# Shaping an antibody against Cas2

The surface this antibody Fv covers on Cas2, a bacterial CRISPR-associated endoribonuclease, is mostly helical, mixing basic, acidic and nonpolar side chains with a short stretch of loop. Every structure and every verdict on binding here comes from computation, not experiment.

Cas2 sequence: MAADERLYFVAYDISSPKRWRRVFKTMHGYGEHVQLSVFQCRLSRMRYVELVTLLDDLINHKEDHIVLVDVGLADHVEPKVESLGKHIYTPVKREPVIV

Starting antibody: VH: EVQLQESGPSLVKPSQTLSLTCSVTGDSDIYTQLSWIRKFPGNKLEYMGYIVGFGLTVYHPSLKSRISITRDTSKNQYYLQLNSVTTEDTATYYCARGLGEYWGQGTSVTVSS VL: DIVLTQSPATLSVTPGDSVSLSCRASQSVSYYLHWYQQKSHESPRLLIKYADEALSGIPSRFSGSGSGTDFTLSINSVETEDFGMYFCQQRGTLPYTFGGGTKLEIK

Predicted structure:
């Protein structure tokens, strides 16, 4: 896809149920649900900027917070993820490289 | 209680750089986006760009070659530079915080010889 | 760019009338549609966010509806302080764009 896409983990703590649902709906347009209030996203620069701006629009800056973690180039990074309990983390799939 | 105030020249000659300042008082929030919007004669509004978070900037594609938005977080001031202005840049310029919960009063800028 | 078309361009009404202002997007903006009011010699003021959520302190006579491409701002029983310009803005897709505005004026 885009060679410059990066992998992000996004975690949020939203105190209002209405705002929480809007953040959740927005995140589904940009990434995959990992667990409660955590998404993984593979984003171009433009899509990342769109997401940051949409989230900044949505939150109450005195009550809410969001952390976005830039993991690195999506085609090159393999984050080490431990999964405990009954949830199974599914890494973001990448296409095989054919040389 | 959060207040925004634009300042800068009201008259700029063509080909010069327009430089405006937005001063923010009543809040020390530096992460919420600060946007520049302009209103042309005839009530047309244009979203010029913004700065957000730790300094991420976004510019309208038609302006990206000549616009710069910066800030000084210690002064709680934000700056707009628009290079190579023409008479088509004549407008009232506003800064706005967030989704537009707070706006400055606006500053009228005329570009003419 | 997403074009927002507001209609009508001008509404002439008597205080007490109820009105609806239309905003149509050239492609879907989901719920990322916001309404602003600008009175003469004032800065814009955000009234409705996300199509239907009025800000705290906005009179209850203002309401918004719609999603996707068709949006409406309704004012039930217009008051004299309501006259001015009304703009819609989409913030779903860069670059963000405004509609051309609807002028609400006294008949």
């Amino acid at each position: 896809m885009a060679a410059d896409e990066r992998l992000y983990f996004v975690a949020y703590d939203i105190s209002s149920p209405k705002r929480w649902r809007r953040v959740f709906k927005t995140m589904h347009g940009y990434g995959e649900h990992v667990q409660l209030s955590v998404f993984q996203c593979r984003l171009s620069r433009m899509r990342y900027v769109e997401l940051v701006t949409l989230l900044d629009d949505l939150i109450n800056h005195k009550e809410d917070h969001i952390v976005l973690v830039d993991v690195g180039l999506a085609d090159h990074v393999e984050p080490k993820v431990e999964s405990l309990g009954k949830h199974i983390y599914t890494p973001v799939k990448r296409e095989p490289v054919i040389v | 209680e959060v207040q925004l105030q634009e300042s800068g020249p009201s008259l700029v000659k063509p080909s010069q750089t327009l430089s405006l300042t937005c001063s923010v008082t009543g809040d020390s929030d530096i992460y919420t986006q600060l946007s520049w919007i302009r209103k042309f004669p005839g009530n047309k509004l244009e979203y010029m760009g913004y700065i957000v978070g730790f300094g991420l900037t976004v510019y309208h594609p038609s302006l990206k070659s000549r616009i710069s938005i910066t800030r000084d977080t210690s002064k709680n001031q934000y700056y707009l530079q628009l290079n190579s202005v023409t008479t088509e840049d004549t407008a009232t310029y506003y800064c706005a915080r967030g989704l537009g919960e707070y706006w400055g009063q606006g500053t009228s800028v005329t570009v003419s010889s | 760019d997403i074009v927002l078309t507001q209609s009508p361009a001008t509404l002439s009404v008597t205080p007490g009338d109820s009105v609806s202002l239309s905003c149509r997007a050239s492609q879907s903006v989901s719920y990322y549609l916001h309404w602003y009011q600008q009175k003469s010699h004032e800065s814009p003021r955000l009234l409705i966010k996300y199509a239907d959520e009025a800000l705290s302190g906005i009179p209850s006579r203002f309401s918004g509806s719609g999603s996707g491409t068709d949006f409406t701002l309704s004012i039930n029983s217009v008051e004299t302080e309501d006259f001015g310009m009304y703009f819609c803005q989409q913030r779903g897709t860069l670059p963000y764009t405004f509609g051309g505005g609807t002028k609400l004026e006294i008949k």

Antibody residues are marked HC (heavy chain) or LC (light chain); unmarked residues belong to Cas2. Numbering is sequential along each chain. Each variant is built from, and compared with, the best design so far.

## 1. What does LC Arg91→Ser + Leu94→Met + Tyr96→Asp do?

The modelled interface deteriorates. These CDR-L3 positions originally supply a salt bridge to Asp57 and contacts with Glu50 and Thr53, respectively. The variant has no reliable placement on Cas2, so its contacts cannot be read. Removing a positive charge and adding a negative one near acidic residues may be responsible. The starting design stays.

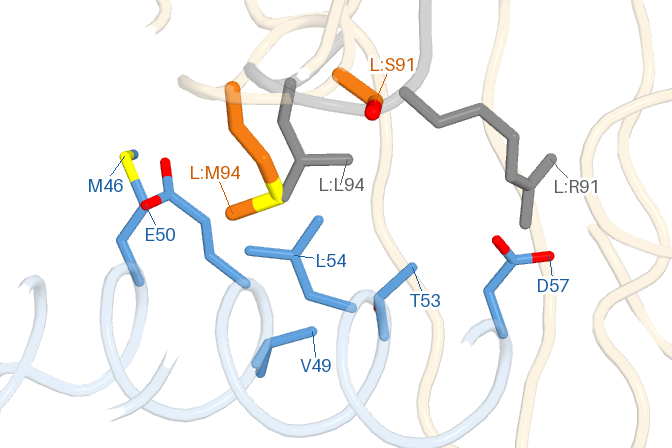
LC Leu94→Met + Arg91→Ser near Glu50, Thr53 and Asp57, with old side chains gray, new ones orange and target residues blue. Only one of the repeated predictions is pictured each time, with dashes for its possible hydrogen bonds; a bond that most other predictions lack is treated as absent in the text.

## 2. What happens with LC Tyr96→Pro?

The modelled interface holds level. The CDR-L3 tyrosine rests against Thr53, whereas proline makes no lasting contact, suggesting that this ring contributes little. The edit is not kept.

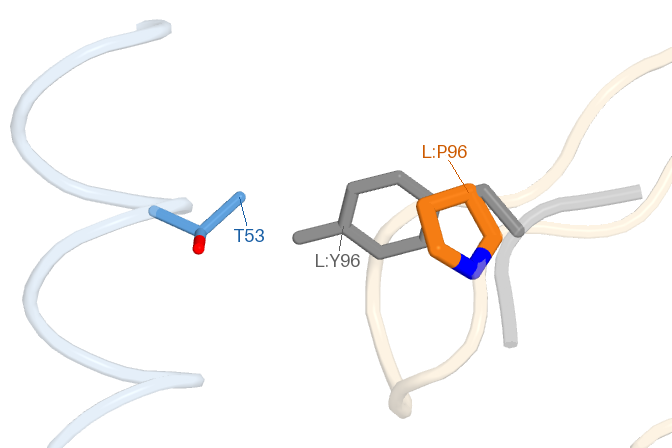
LC Tyr96→Pro beside Thr53.

## 3. How does LC Tyr32→Phe + Gly92→Arg fare?

This variant is expected to be a stronger binder, and both edits carry forward. In CDR-L1, phenylalanine gives up the hydrogen bond to Thr26 but stays against Leu54. In CDR-L3, a glycine that only grazes Leu54 becomes an arginine that hydrogen-bonds to Tyr30 and forms a salt bridge with Glu50, despite the nearby positive charge of Arg47. These new links plausibly help, though neither edit is tested alone.

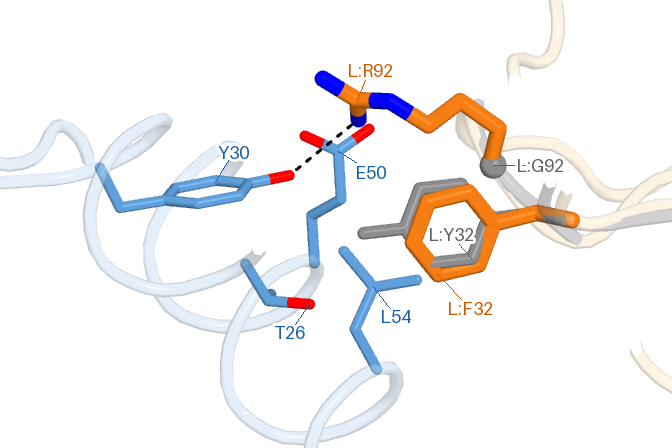
LC Tyr32→Phe + Gly92→Arg among Thr26, Tyr30, Glu50 and Leu54.

## 4. What comes of HC Val52→Leu?

The modelled interface improves greatly, and the edit is kept. Both side chains lie against Asp56 from CDR-H2, but the surroundings shift: HC Phe54 takes over from HC Leu56 in touching Cas2 Val52, while hydrogen bonds from HC Thr32 to His61 and a backbone one between HC Gln33 and Asp56 disappear. The longer leucine may seat the loop better, although the contacts alone hardly explain so large a gain.

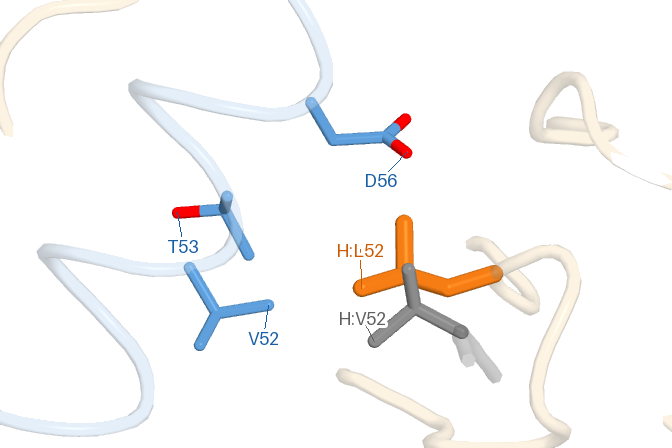
HC Val52→Leu beside Cas2 Val52, Thr53 and Asp56.

## 5. Where does LC Tyr50→Arg + Leu94→Phe lead?

The prediction is a weaker binder, so neither edit stays. The CDR-L2 tyrosine lies against Arg22 and Leu58 and hydrogen-bonds to the backbone of Asp57 and Leu58. Arginine retains most of this, but loses the bond to Leu58 and brings a probably unfavorable positive charge beside Arg22. At LC 94, a glancing touch on Val49 and Thr53 fades.

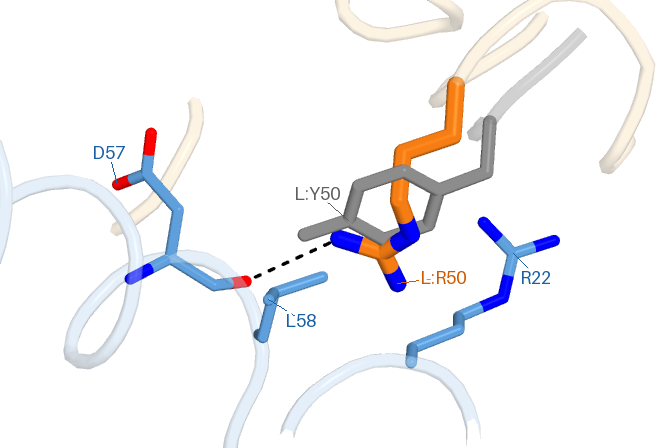
LC Tyr50→Arg with Arg22, Asp57 and Leu58.

## 6. What is the effect of HC Gln33→Ile?

The modelled interface deteriorates, and the edit is set aside. This CDR-H1 glutamine hydrogen-bonds to Asp56 and Asp57; isoleucine merely leans on Asp56. In this setting, the contacts gained elsewhere apparently fail to make up for leaving two carboxylates without that donor.

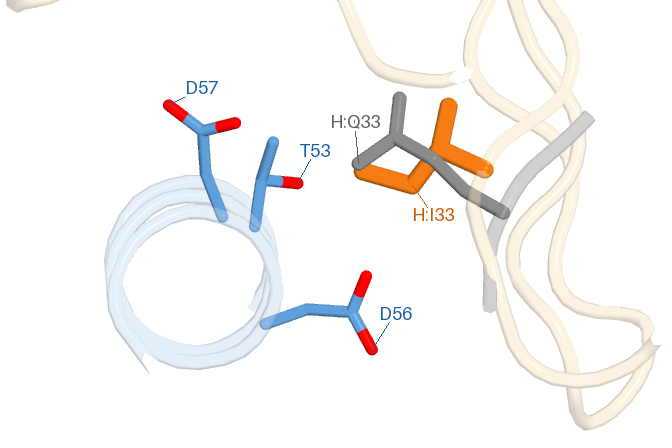
HC Gln33→Ile near Thr53, Asp56 and Asp57.

## 7. And HC Leu52→Ile?

A weaker binder is expected, so leucine remains. Isoleucine keeps the Asp56 contact and reaches Cas2 Val52, but HC Phe54 loses its hold there. Like the original valine, isoleucine branches close to the backbone, which suggests that shape matters more here than hydrophobicity alone.

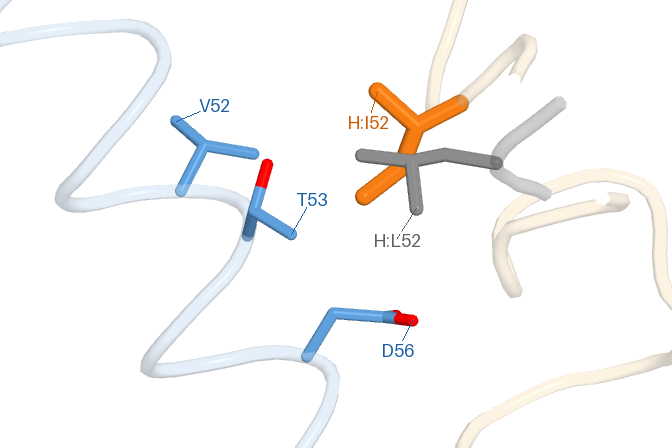
HC Leu52→Ile beside Cas2 Val52, Thr53 and Asp56.

## 8. How does LC Tyr50→Glu compare?

The modelled interface deteriorates, and tyrosine stays. Glutamate still touches Arg22 and Leu58 but loses both backbone hydrogen bonds. The new salt bridge to Arg22 comes from LC Asp52, not from the glutamate. A small charged group is probably a poor substitute for a broad ring over Leu58.

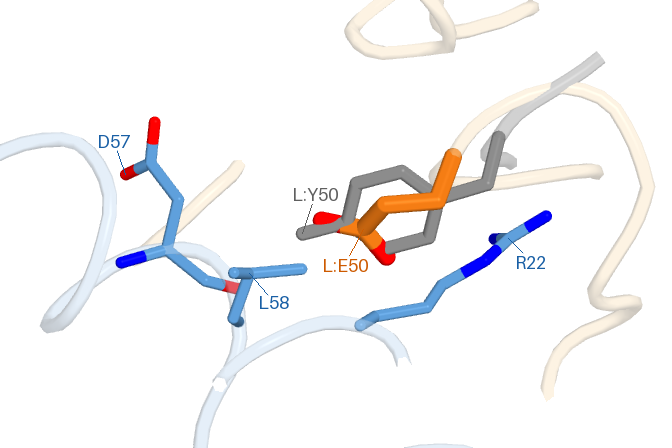
LC Tyr50→Glu with Arg22, Asp57 and Leu58.

## 9. What follows from LC Ser30→Arg + Tyr50→Val?

This variant is expected to be a much weaker binder and is dropped. The CDR-L1 serine has no persistent contact to lose, whereas the tyrosine spans Arg22, Asp57 and Leu58. No dependable pose emerges, so both explanations are tentative: valine may be too small, or arginine unwelcome near this basic part of Cas2.

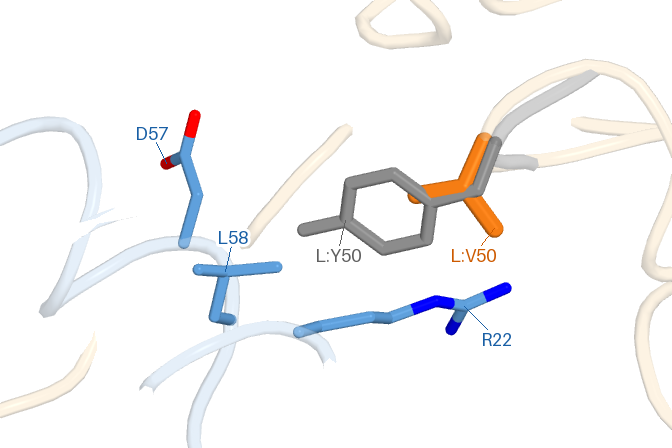
LC Tyr50→Val, laid onto the earlier design's pose, near Arg22, Asp57 and Leu58.

## 10. What does LC Arg91→His + Arg92→Trp bring?

The modelled interface deteriorates sharply; both arginines stay. Histidine touches and hydrogen-bonds to Asp57 in place of the salt bridge, while tryptophan settles on Leu54 without the hydrogen bond to Tyr30. HC Gln33 also loses its bonds to Asp56 and Asp57. Stripping two positive charges from beside an acidic helix is a likely cause.

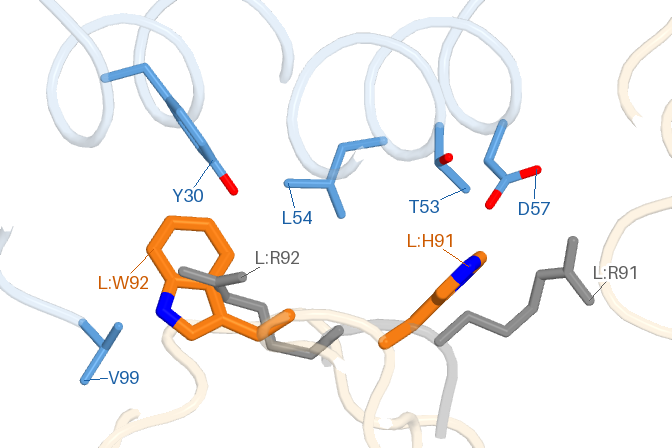
LC Arg91→His + Arg92→Trp near Tyr30, Leu54 and Asp57.

## 11. What happens with HC Tyr50→Thr + LC Arg91→Tyr?

A far weaker binder is predicted, and the pair is discarded. In CDR-H2, the short threonine loses the tyrosine's contact with Thr53. The new LC tyrosine lies on Leu54 and forfeits the Asp57 salt bridge. Every variant replacing LC Arg91 has fared worse, which points to its charge, though other edits always accompany the change.

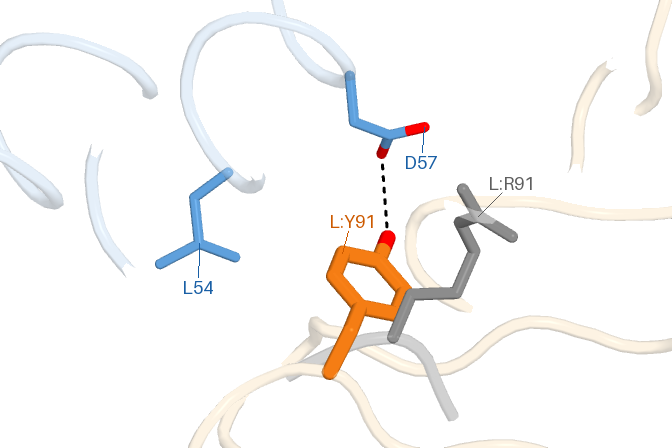
LC Arg91→Tyr beside Leu54 and Asp57.

## 12. How does LC Tyr31→Trp + Tyr50→Phe turn out?

The modelled interface is essentially unchanged, and neither edit is adopted. In CDR-L1, tryptophan keeps the Lys25 contact but loses Arg22. Phenylalanine covers Arg22, Asp57 and Leu58 without the backbone hydrogen bonds, and LC Asp52 pairs with Arg22. This suggests that the ring at LC 50 matters more than its hydroxyl.

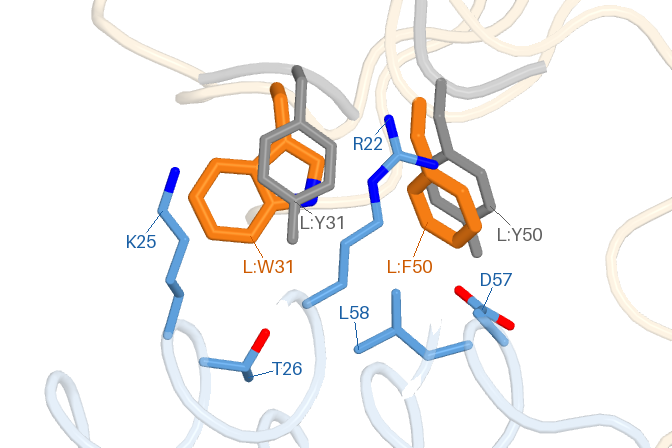
LC Tyr31→Trp + Tyr50→Phe near Arg22, Lys25, Asp57 and Leu58.

## 13. What about HC Tyr31→His?

Predicted binding stays about the same, so tyrosine is retained. This CDR-H1 position trades its packing against His61 for a backbone hydrogen bond with that residue, apparently an even exchange.

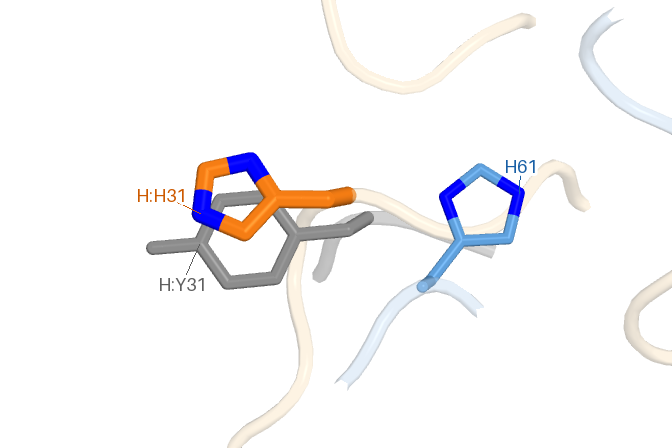
HC Tyr31→His beside His61.

## 14. What does HC Thr32→Ile do?

The modelled interface holds steady, and threonine stays. Both residues touch His61 from CDR-H1, so extra nonpolar bulk seems to earn nothing at this target loop.

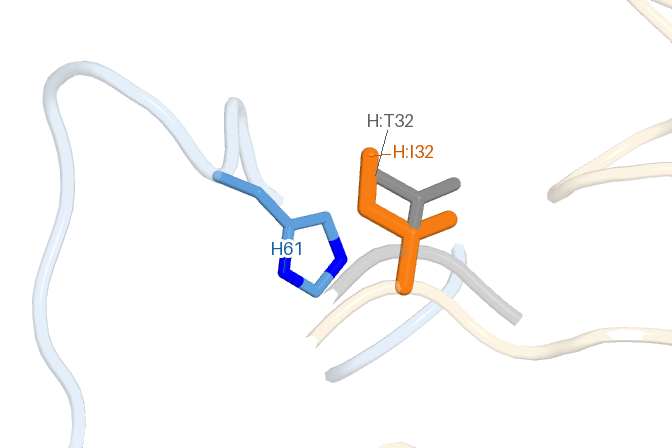
HC Thr32→Ile beside His61.

## 15. What comes of HC Gln33→Ile + Gly53→Ser + LC Tyr31→Phe?

The modelled interface improves, and all three edits carry forward. LC Phe31 adds Leu58 to the tyrosine's contacts with Arg22 and Lys25, while LC Phe32 gains Thr26 and LC Asp52 pairs with Arg22. HC Ile33 gives up glutamine's hydrogen bonds and only brushes the helix; HC 53, in CDR-H2, makes no stable contact before or after.

Since HC Gln33→Ile is unfavorable alone, its companions appear to offset it or alter its setting. Closer CDR-L1 packing is a plausible reason, but the credit cannot be divided.

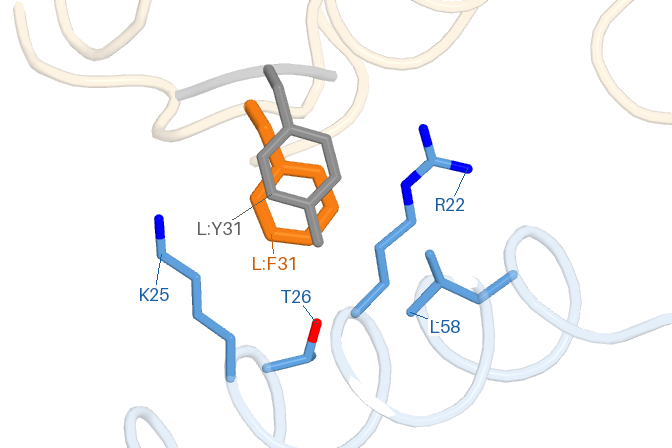
LC Tyr31→Phe among Arg22, Lys25, Thr26 and Leu58.

## 16. How does LC Ser30→Tyr + Phe32→Lys fare?

The modelled interface deteriorates markedly, so neither is kept. Serine grazes Lys25, but tyrosine finds no regular partner. Lysine retains only Leu54 of phenylalanine's contacts with Thr26, Leu54 and Leu58. LC Phe31 also loses Lys25, and LC Arg92 loses Tyr30 and Glu50. A charge in this largely nonpolar patch may unsettle both loops.

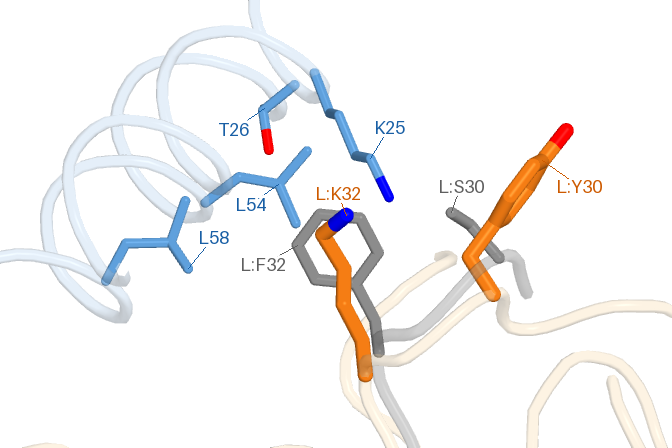
LC Ser30→Tyr + Phe32→Lys near Lys25, Thr26, Leu54 and Leu58.

## 17. What is the effect of LC Tyr96→Lys?

Expected binding is about the same, and tyrosine remains. Lysine only skims Thr53, where the ring rests, and the salt bridge between LC Asp52 and Arg22 lapses. As with proline, the position appears tolerant.

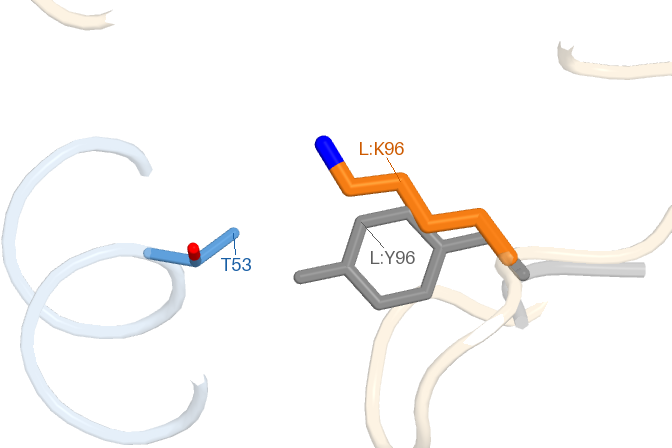
LC Tyr96→Lys beside Thr53.

## The resulting design

Variant 15 is the best overall, with a confidently modelled interface, and is expected to be a much stronger binder than the start. It carries HC Gln33→Ile + Val52→Leu + Gly53→Ser and LC Tyr31→Phe + Tyr32→Phe + Gly92→Arg.

Final antibody: VH: EVQLQESGPSLVKPSQTLSLTCSVTGDSDIYTILSWIRKFPGNKLEYMGYILSFGLTVYHPSLKSRISITRDTSKNQYYLQLNSVTTEDTATYYCARGLGEYWGQGTSVTVSS VL: DIVLTQSPATLSVTPGDSVSLSCRASQSVSFFLHWYQQKSHESPRLLIKYADEALSGIPSRFSGSGSGTDFTLSINSVETEDFGMYFCQQRRTLPYTFGGGTKLEIK

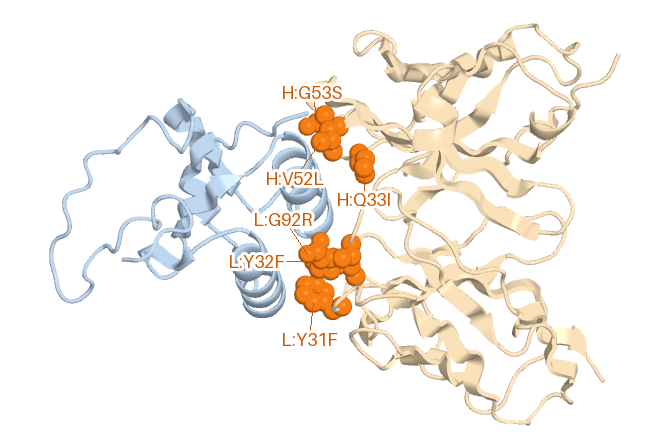
The whole final complex, with Cas2 pale blue, the antibody pale orange and side chains that differ from the start as orange spheres.

## What Cas2 wants from a binder

The predictions favor aromatic rings at LC 31, 32 and 50, covering Leu54, Leu58, Thr26 and the stems of Arg22 and Lys25. They also favor complementary charges: arginine at LC 91 for Asp57 and at LC 92 for Glu50 and Tyr30. LC Asp52 and Glu53, never edited, face Arg22, with LC Glu53 also reaching Lys18.

On the heavy chain, the clearest preference is leucine at HC 52, against Asp56, with HC Phe54 on Cas2 Val52 and HC Tyr50 on Thr53 nearby. HC 31, HC 32 and LC 96 tolerate the single substitutions tried.

The models argue against valine or isoleucine at HC 52 and against HC Gln33→Ile on its own. With less certainty, since most such edits come in combination, they also discourage charged or small side chains at LC 32 and 50, and giving up the CDR-L3 arginines.